# Reading a binder's interface with a leucine-rich repeat protein

Our starting design was an 89-residue minibinder that laid its second strand alongside the target, a leucine-rich repeat domain-containing protein from Aphanocapsa feldmannii 277cV.

Target sequence: MGTPTFVNREATDSAALENSVNNLEGLHINQNWLTAPTPKSDRDVLIHLYNATNGRNWKSKTNWKSNKPISQWYGVITDSSGRLIKLNLGDNQLTGTIPAVLGNLKNLGALWLDYNQLKGTIPLALDNLNNLKRLDLSENQLMGTIPATLFRAS

Starting binder: MEEEEEYASVEIMIFLEDGGTIFMRFSVEVPWSKVYELLEQLIELFGDKDVEVEFEEDKDGNIRLILISKKTGKVVATFKAKKKKRKRR

In silico complex, binder last:
């Protein structure tokens, strides 16, 4: 009753998933999973940010909207799994508003948007950033209240 | 003694308790009537902590507040509000 039995238990935790994996292995692994779009990815959020803040006019936008991994995009730092953990676009001529979609960056630990020309309010959706340990929105043209949960200390 | 201003530029800095490392930094423009509301929000964040409050108002009505940890003696938050006049062009 060693490790193989425990492996069997892990397989039965996802019997429906096991069937799907077996089918994908036999039929769908070749091209589809390599090219299939990922739902609501960090990349999609970053592209939205680029468009919402006039990314064409940024000071630095190296590799933004390219096919390169987002870890190679200007100001983007990822973990070893490619998840976005830090975003630094300070002093980069961002205009427009802070898009609420940034609240979808669940793994984001630091966000610098200081020294830009961002206007409007700080979106309440930023309260969804449960891993956020650093936030700088100073030196913009923002207005309104500050979402209270952003003040969480670790 | 009435403050005549339509809005304020407010800057808030919050530091981690352990060494004054910047945790959060905000800059917002608000109607002056909202300045004390924002100040109350900041104070309430630290309301269950042992902090010392320093408050100053200058002759132009600008406001500065500093929250200092009694445990470490370090600044844990600052609040600055500068009066802004409407720009007319």
């Amino acid at each position: 009753m060693g490790t193989p039995t425990f492996v069997n238990r892990e397989a039965t935790d996802s019997a429906a998933l096991e069937n799907s994996v077996n089918n994908l292995e036999g039929l769908h692994i070749n091209q589809n999973w390599l090219t299939a779009p990922t739902p609501k990815s960090d990349r999609d959020v970053l592209i939205h940010l680029y468009n919402a803040t006039n990314g064409r006019n940024w000071k630095s936008k190296t590799n933004w909207k390219s096919n390169k991994p987002i870890s190679q995009w200007y100001g983007v730092i990822t973990d070893s799994s490619g998840r976005l953990i830090k975003l630094n676009l300070g002093d980069n001529q961002l205009t427009g508003t802070i898009p609420a979609v940034l609240g979808n960056l669940k793994n984001l630990g630091a966000l610098w948007l200081d020294y830009n020309q961002l206007k409007g309010t700080i979106p309440l959706a930023l309260d969804n950033l449960n891993n956020l340990k650093r936030l700088d929105l100073s030196e913009n043209q923002l207005m309104g209240t500050i979402p209270a949960t952003l003040f969480r200390a670790s | 003694m009435e403050e005549e201003e339509e809005y304020a530029s407010v800057e808030i800095m919050i530091f981690l308790e352990d060494g004054g490392t910047i945790f959060m930094r905000f800059s917002v423009e608000v109607p002056w009537s909202k300045v004390y509301e924002l100040l109350e929000q900041l104070i309430e964040l630290f309301g269950d902590k042992d902090v010392e409050v320093e408050f100053e108002e200058d002759k132009d009505g600008n406001i500065r507040l500093i929250l200092i940890s009694k445990k470490t003696g370090k600044v844990v938050a600052t609040f600055k509000a500068k009066k802004k006049k409407r720009k007319r062009r």

Residues numbered above 100 belong to the target, and the rest to the binder. The binder's strand made backbone hydrogen bonds to target L135, L137 and L142. Its F26 rested among L135, L137, I146, L150 and F151, while I14 and L45 also met F151. All the structures and outcomes we will see are model predictions, untested by experiment.

## 1. I22->T

With I22->T, the candidate ranked better than the start. On the second strand, isoleucine had only grazed target R134, whereas threonine lay against K133. New backbone hydrogen bonds joined F23 to K133 and E29 to G144, although F23 lost side-chain contact with K133 and R152. A smaller, more polar residue may have let the strand settle. This became the current lead.

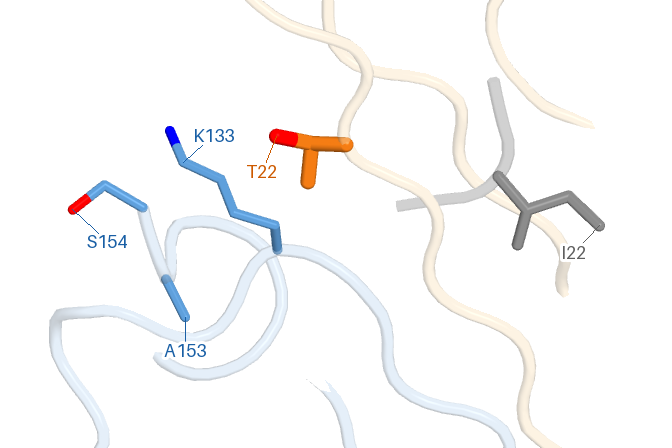
I22->T near target K133, A153 and S154, with the old binder laid onto the new pose (old side chain gray, new orange, target blue). Throughout, dashed lines are the polar contacts of just the one model drawn; the discussion ignores those that don't recur across predictions.

## 2. I14->V/F26->P/V28->A/V30->L

I14->V/F26->P/V28->A/V30->L ranked far worse, and the model could not place the binder reliably. All four original residues had touched the target, F26 most extensively. Proline removes the aromatic ring and fits poorly within a strand, which makes it a suspect, but the edits were not separated.

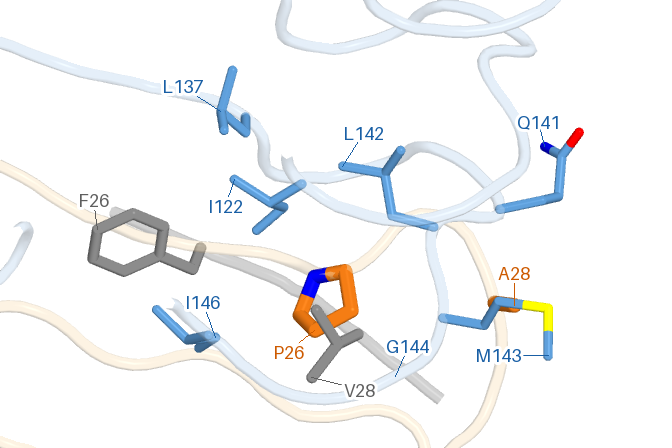
F26->P and V28->A laid onto the earlier pose, near target L137, L142 and I146.

## 3. I14->M/F23->T/F26->M/L45->D

Predicted binding was weaker for I14->M/F23->T/F26->M/L45->D. T23 kept the backbone bonds but left target R134, and M26 no longer reached F151. M14 and D45 both still met F151, so a negative charge now sat against a hydrophobic ring. Any of these changes could have contributed.

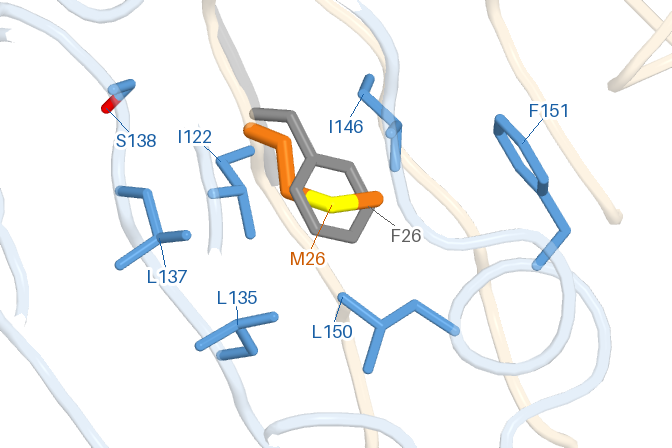
F26->M among target L135, L137, I146, L150 and F151.

## 4. M24->L

The conservative edit M24->L made predicted binding much weaker. Methionine had spanned target K133 and L135 from the second strand, while leucine reached only L135. Binder L16 picked up K133, but R25 lost its hydrogen bond to S138. The site seemed to prefer methionine's longer, unbranched chain.

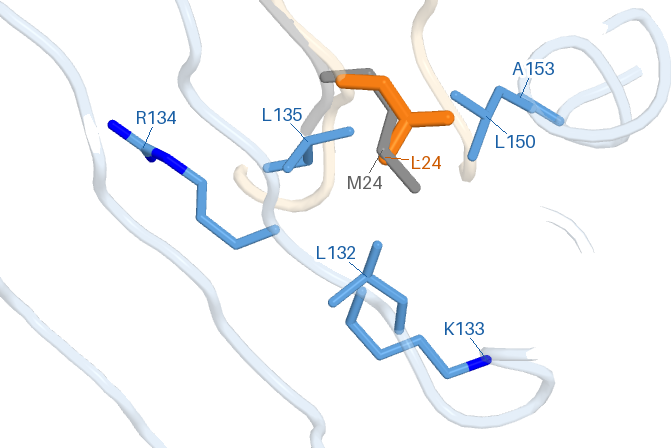
M24->L beside target K133, L135 and L150.

## 5. S27->V

S27->V ranked far worse and left the binding pose uncertain. Serine had sat against S138, in a polar target loop. Valine is bulkier and has no hydroxyl, so crowding or lost polarity could explain the result.

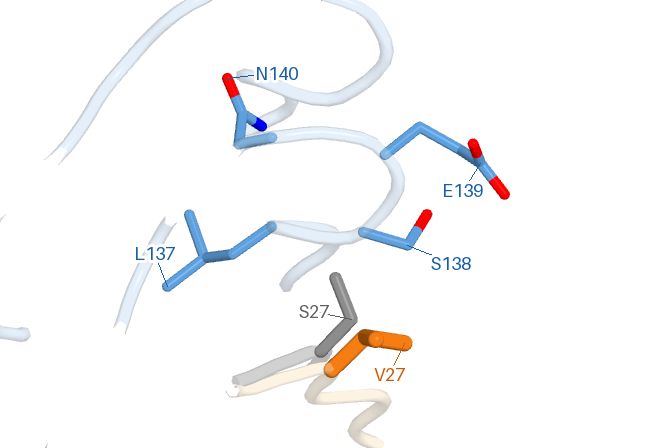
S27->V by target S138, E139 and N140.

## 6. R25->Y

Predicted binding fell sharply with R25->Y, and no dependable pose emerged. Arginine had paired its backbone with target L135 and L137, lain against D136 and hydrogen-bonded to S138. A flexible, positive side chain plausibly suited this acidic, polar surface better than a neutral ring.

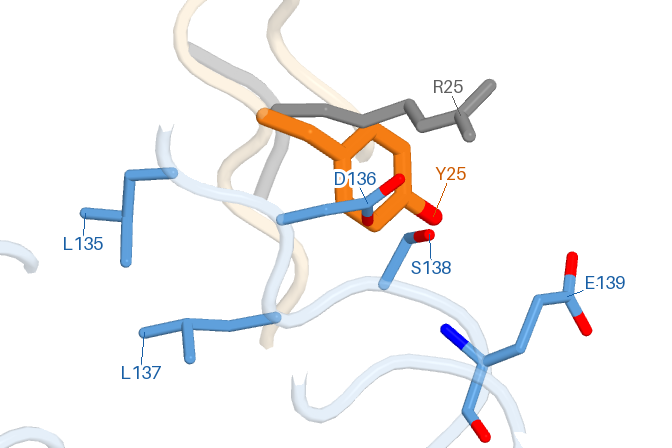
R25->Y laid onto the earlier pose, near target D136, L137 and S138.

## 7. V28->A/L45->A

The pair V28->A/L45->A ranked far worse. Valine had touched target L142, M143 and I146, but alanine kept only L142. On the first helix, A45 still met F151, now joined by L42, while F23 lost its backbone bond to K133. Trimming both side chains probably left the hydrophobic interface underfilled.

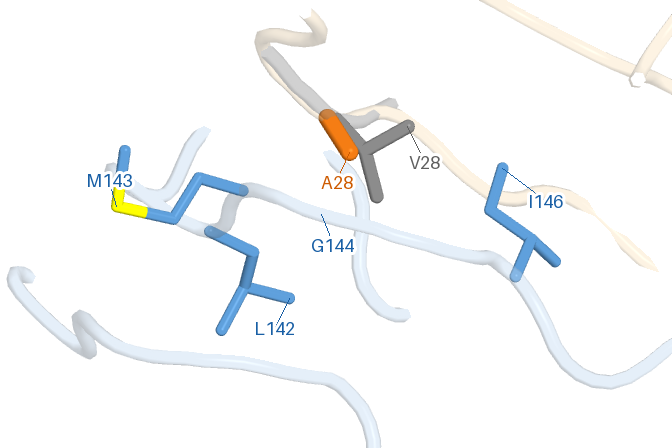
V28->A near target L142, M143 and I146, with the old binder laid onto the new pose.

## 8. D18->I/T21->R/V28->A/E29->K

For D18->I/T21->R/V28->A/E29->K, predicted binding was much weaker, with no trustworthy pose. Loop residues D18 and T21 had only skimmed the target, while V28 and E29 had held its L142 region. Arginine at 21 might be repelled by target K133 and R134, though no single edit could be blamed.

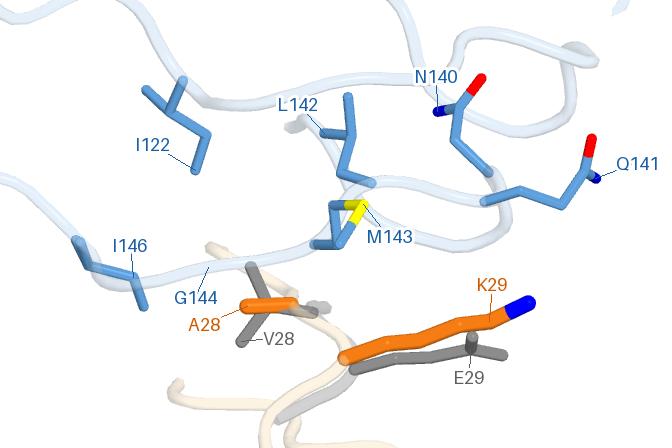
V28->A and E29->K laid onto the earlier pose, near target L142, M143 and G144.

## 9. F26->Y

F26->Y added just a hydroxyl, and the candidate ranked far worse. The ring gained target I122 but lost L137, and E29 lost its backbone bond to G144. This hydrophobic pocket probably offered little to repay the burial of a polar group.

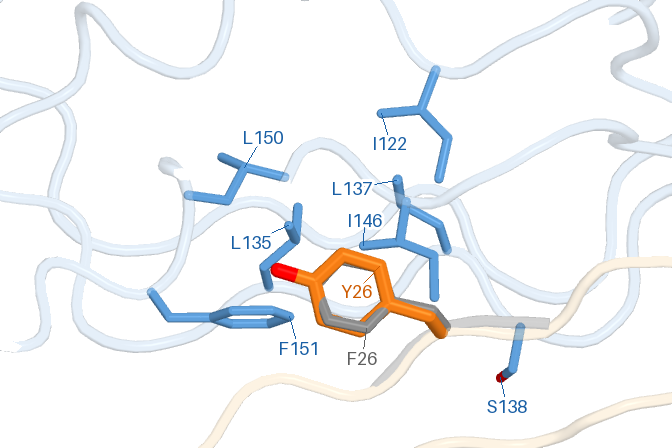
F26->Y among target I122, L135, L137, I146 and F151.

## 10. F23->E/E29->Y/V30->I/K49->D

F23->E/E29->Y/V30->I/K49->D gave stronger predicted binding. E23 kept the backbone pairing and added a salt bridge to target R134. Y29 and I30 preserved their predecessors' contacts, loop residue 49 had no lasting contact before or after, and R25 let go of S138. Charge complementarity was an appealing explanation, but it was not isolated. All four edits passed into the current lead.

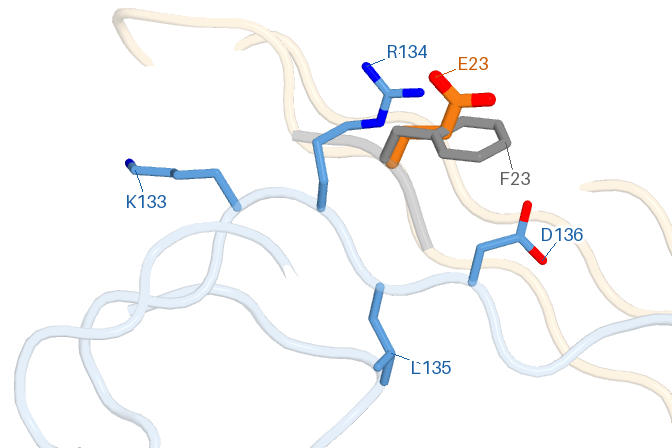
F23->E beside target K133, R134 and L135.

## 11. R25->K/F26->Y

R25->K/F26->Y ranked far worse than the current lead. Lysine reproduced arginine's contacts, but tyrosine lost target L135, L137 and F151, retaining I146 and L150. Since F26->Y had already hurt on its own, it was the likelier cause.

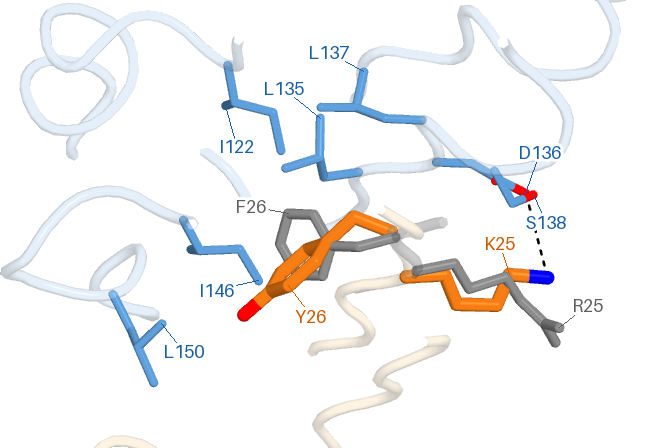
R25->K and F26->Y near target L135, D136, I146 and L150.

## 12. E23->F/Y29->E/I30->L/F79->Y

Predicted binding weakened with E23->F/Y29->E/I30->L/F79->Y. The restored F23 touched target K133 and A153, giving up the R134 salt bridge and the backbone bond to K133. Positions 29 and 30 kept their contacts, and 79, on the fifth strand, remained off the interface. The losses at 23 offered the most visible explanation, without proving it.

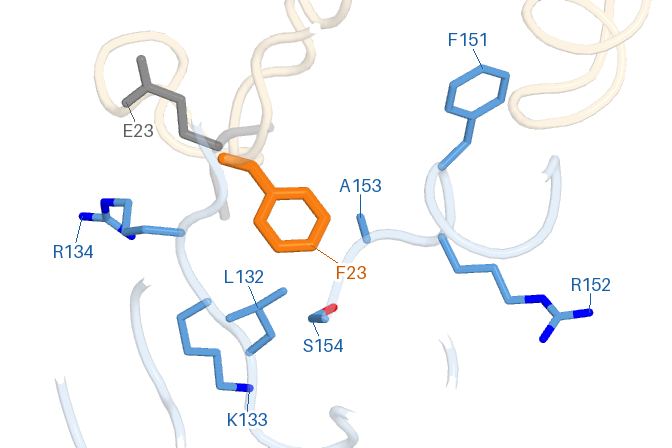
E23->F near target K133, R134 and A153.

## 13. S27->M/V28->M

The candidate carrying S27->M/V28->M ranked far worse, and its placement was unreliable. Serine had been hydrogen-bonding to the backbone of target E139, while valine touched I146. Methionine could not replace that hydroxyl, and the longer side chains may have crowded the strand against the target's loop.

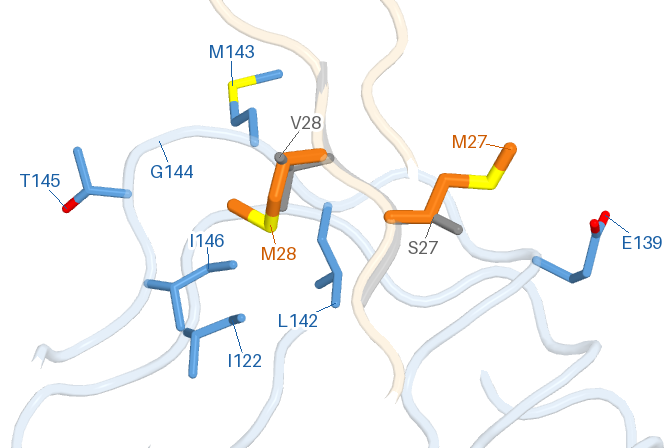
S27->M and V28->M near target E139, L142 and I146.

## 14. F46->Y/K87->P

F46->Y/K87->P strengthened predicted binding. On the first helix, F46 had made no persistent target contact. Tyrosine lay against R152 and hydrogen-bonded to the backbone of F151 and R152, so here a hydroxyl apparently found partners. P87, in the tail, touched M143 as lysine had.

Elsewhere, L16 and M24 gained A153, while E23 drew away from R134 and F26 from L137 and F151. The new bonds pointed to Y46, though proline may have contributed. The current lead now carried both edits.

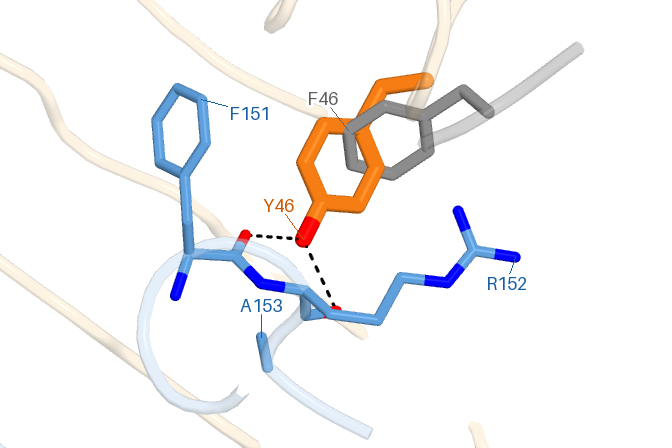
F46->Y beside target F151, R152 and A153.

## 15. Y7->E/I12->L/E23->Q/Y29->L

Y7->E/I12->L/E23->Q/Y29->L ranked far worse. On the first strand, E7 lost tyrosine's contact with target M143, while L12 still met F151. Q23 touched K133 and A153 but lost the backbone bond to K133, and L29 lost Q141. New contacts from F26 to L137 and V28 to L142 evidently did not compensate.

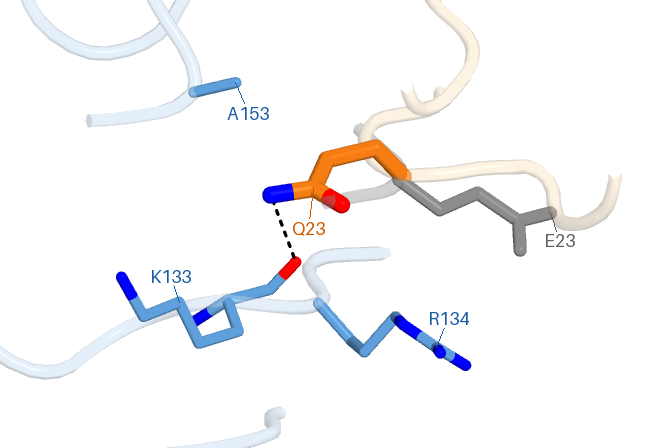
E23->Q near target K133, R134 and A153.

## 16. L42->I

Predicted binding was weaker after L42->I. Both side chains touched target F151, and V28 gained I146, but Y46 lost its contact and hydrogen bond with R152. Isoleucine branches closer to the backbone, which may have shifted this helix and disturbed the tyrosine one turn away.

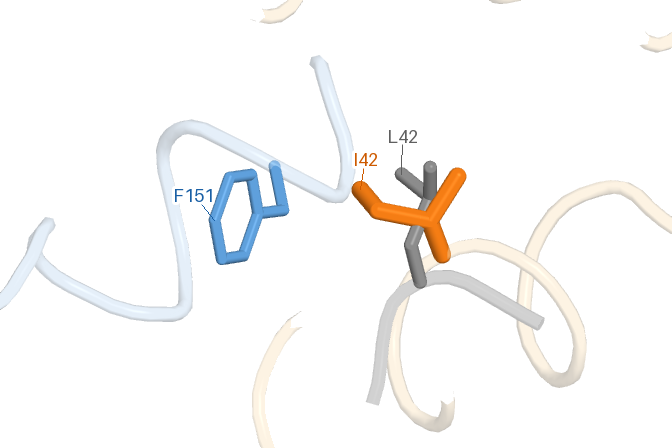
L42->I against target F151.

## 17. Y7->R/L42->I

Together, Y7->R/L42->I ranked far worse. Y46 again lost target R152, M24 lost A153, and R7 failed to hold M143, although F26 regained F151 and V28 regained I146. The drop exceeded that for L42->I alone, suggesting that the aromatic ring at 7 mattered.

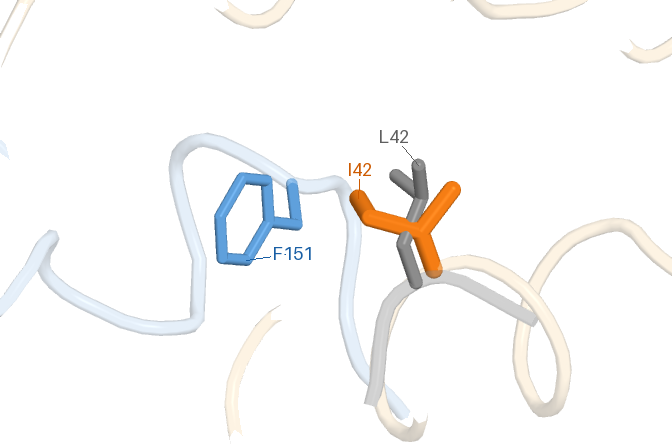
L42->I beside target F151, in the candidate that also carried Y7->R.

## 18. E23->D/R25->M/I30->S/L42->D

E23->D/R25->M/I30->S/L42->D left predicted binding much weaker. D23 formed a salt bridge with target R134 but lost the backbone bond to K133. M25 lost D136, S30 lost G144, and D42 lost F151. The salt bridge and some new contacts elsewhere were not enough, perhaps because two hydrophobic positions had turned polar.

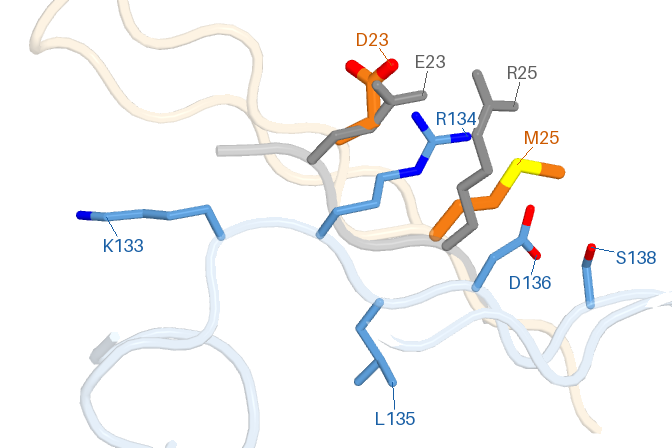
E23->D and R25->M near target K133, R134 and D136.

## What the predictions favor

The best design was candidate 14, which ranked far better than the start and had a confidently modelled interface. It carried I22->T/F23->E/E29->Y/V30->I/F46->Y/K49->D/K87->P.

Final binder: MEEEEEYASVEIMIFLEDGGTTEMRFSVYIPWSKVYELLEQLIELYGDDDVEVEFEEDKDGNIRLILISKKTGKVVATFKAKKKKRPRR

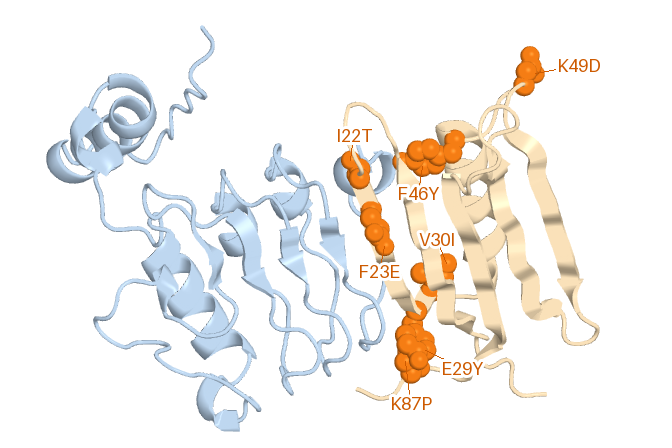
The final complex, with the target pale blue, the binder pale orange and side chains that differ from the start as orange spheres.

The predictions favor a binder strand whose backbone, at 23, 25 and 29, pairs with target K133, L135, L137, L142 and G144. Along it, they favor threonine at 22, flexible methionine at 24, arginine at 25 beside D136, phenylalanine at 26 in the hydrophobic pocket, and small, polar serine at 27. Support for E23, V28, Y29 and I30 came only from combined edits, and the E23 salt bridge was absent from the final model.

Around that strand, the models favor hydrophobic cover for target F151, supplied by binder I12, I14, L38, L42 and L45, with leucine preferred to isoleucine at 42. They also point to tyrosine at 7 against M143, and tyrosine at 46, where its hydroxyl can reach the target's backbone.

They argue against a hydroxyl on the ring at 26, tyrosine at 25, larger hydrophobic residues at 27 and, more tentatively, shrinking or charging the hydrophobic contacts. On this target, even leucine for methionine at 24 was predicted to cost a great deal, so side-chain shape deserves as much attention as chemical class.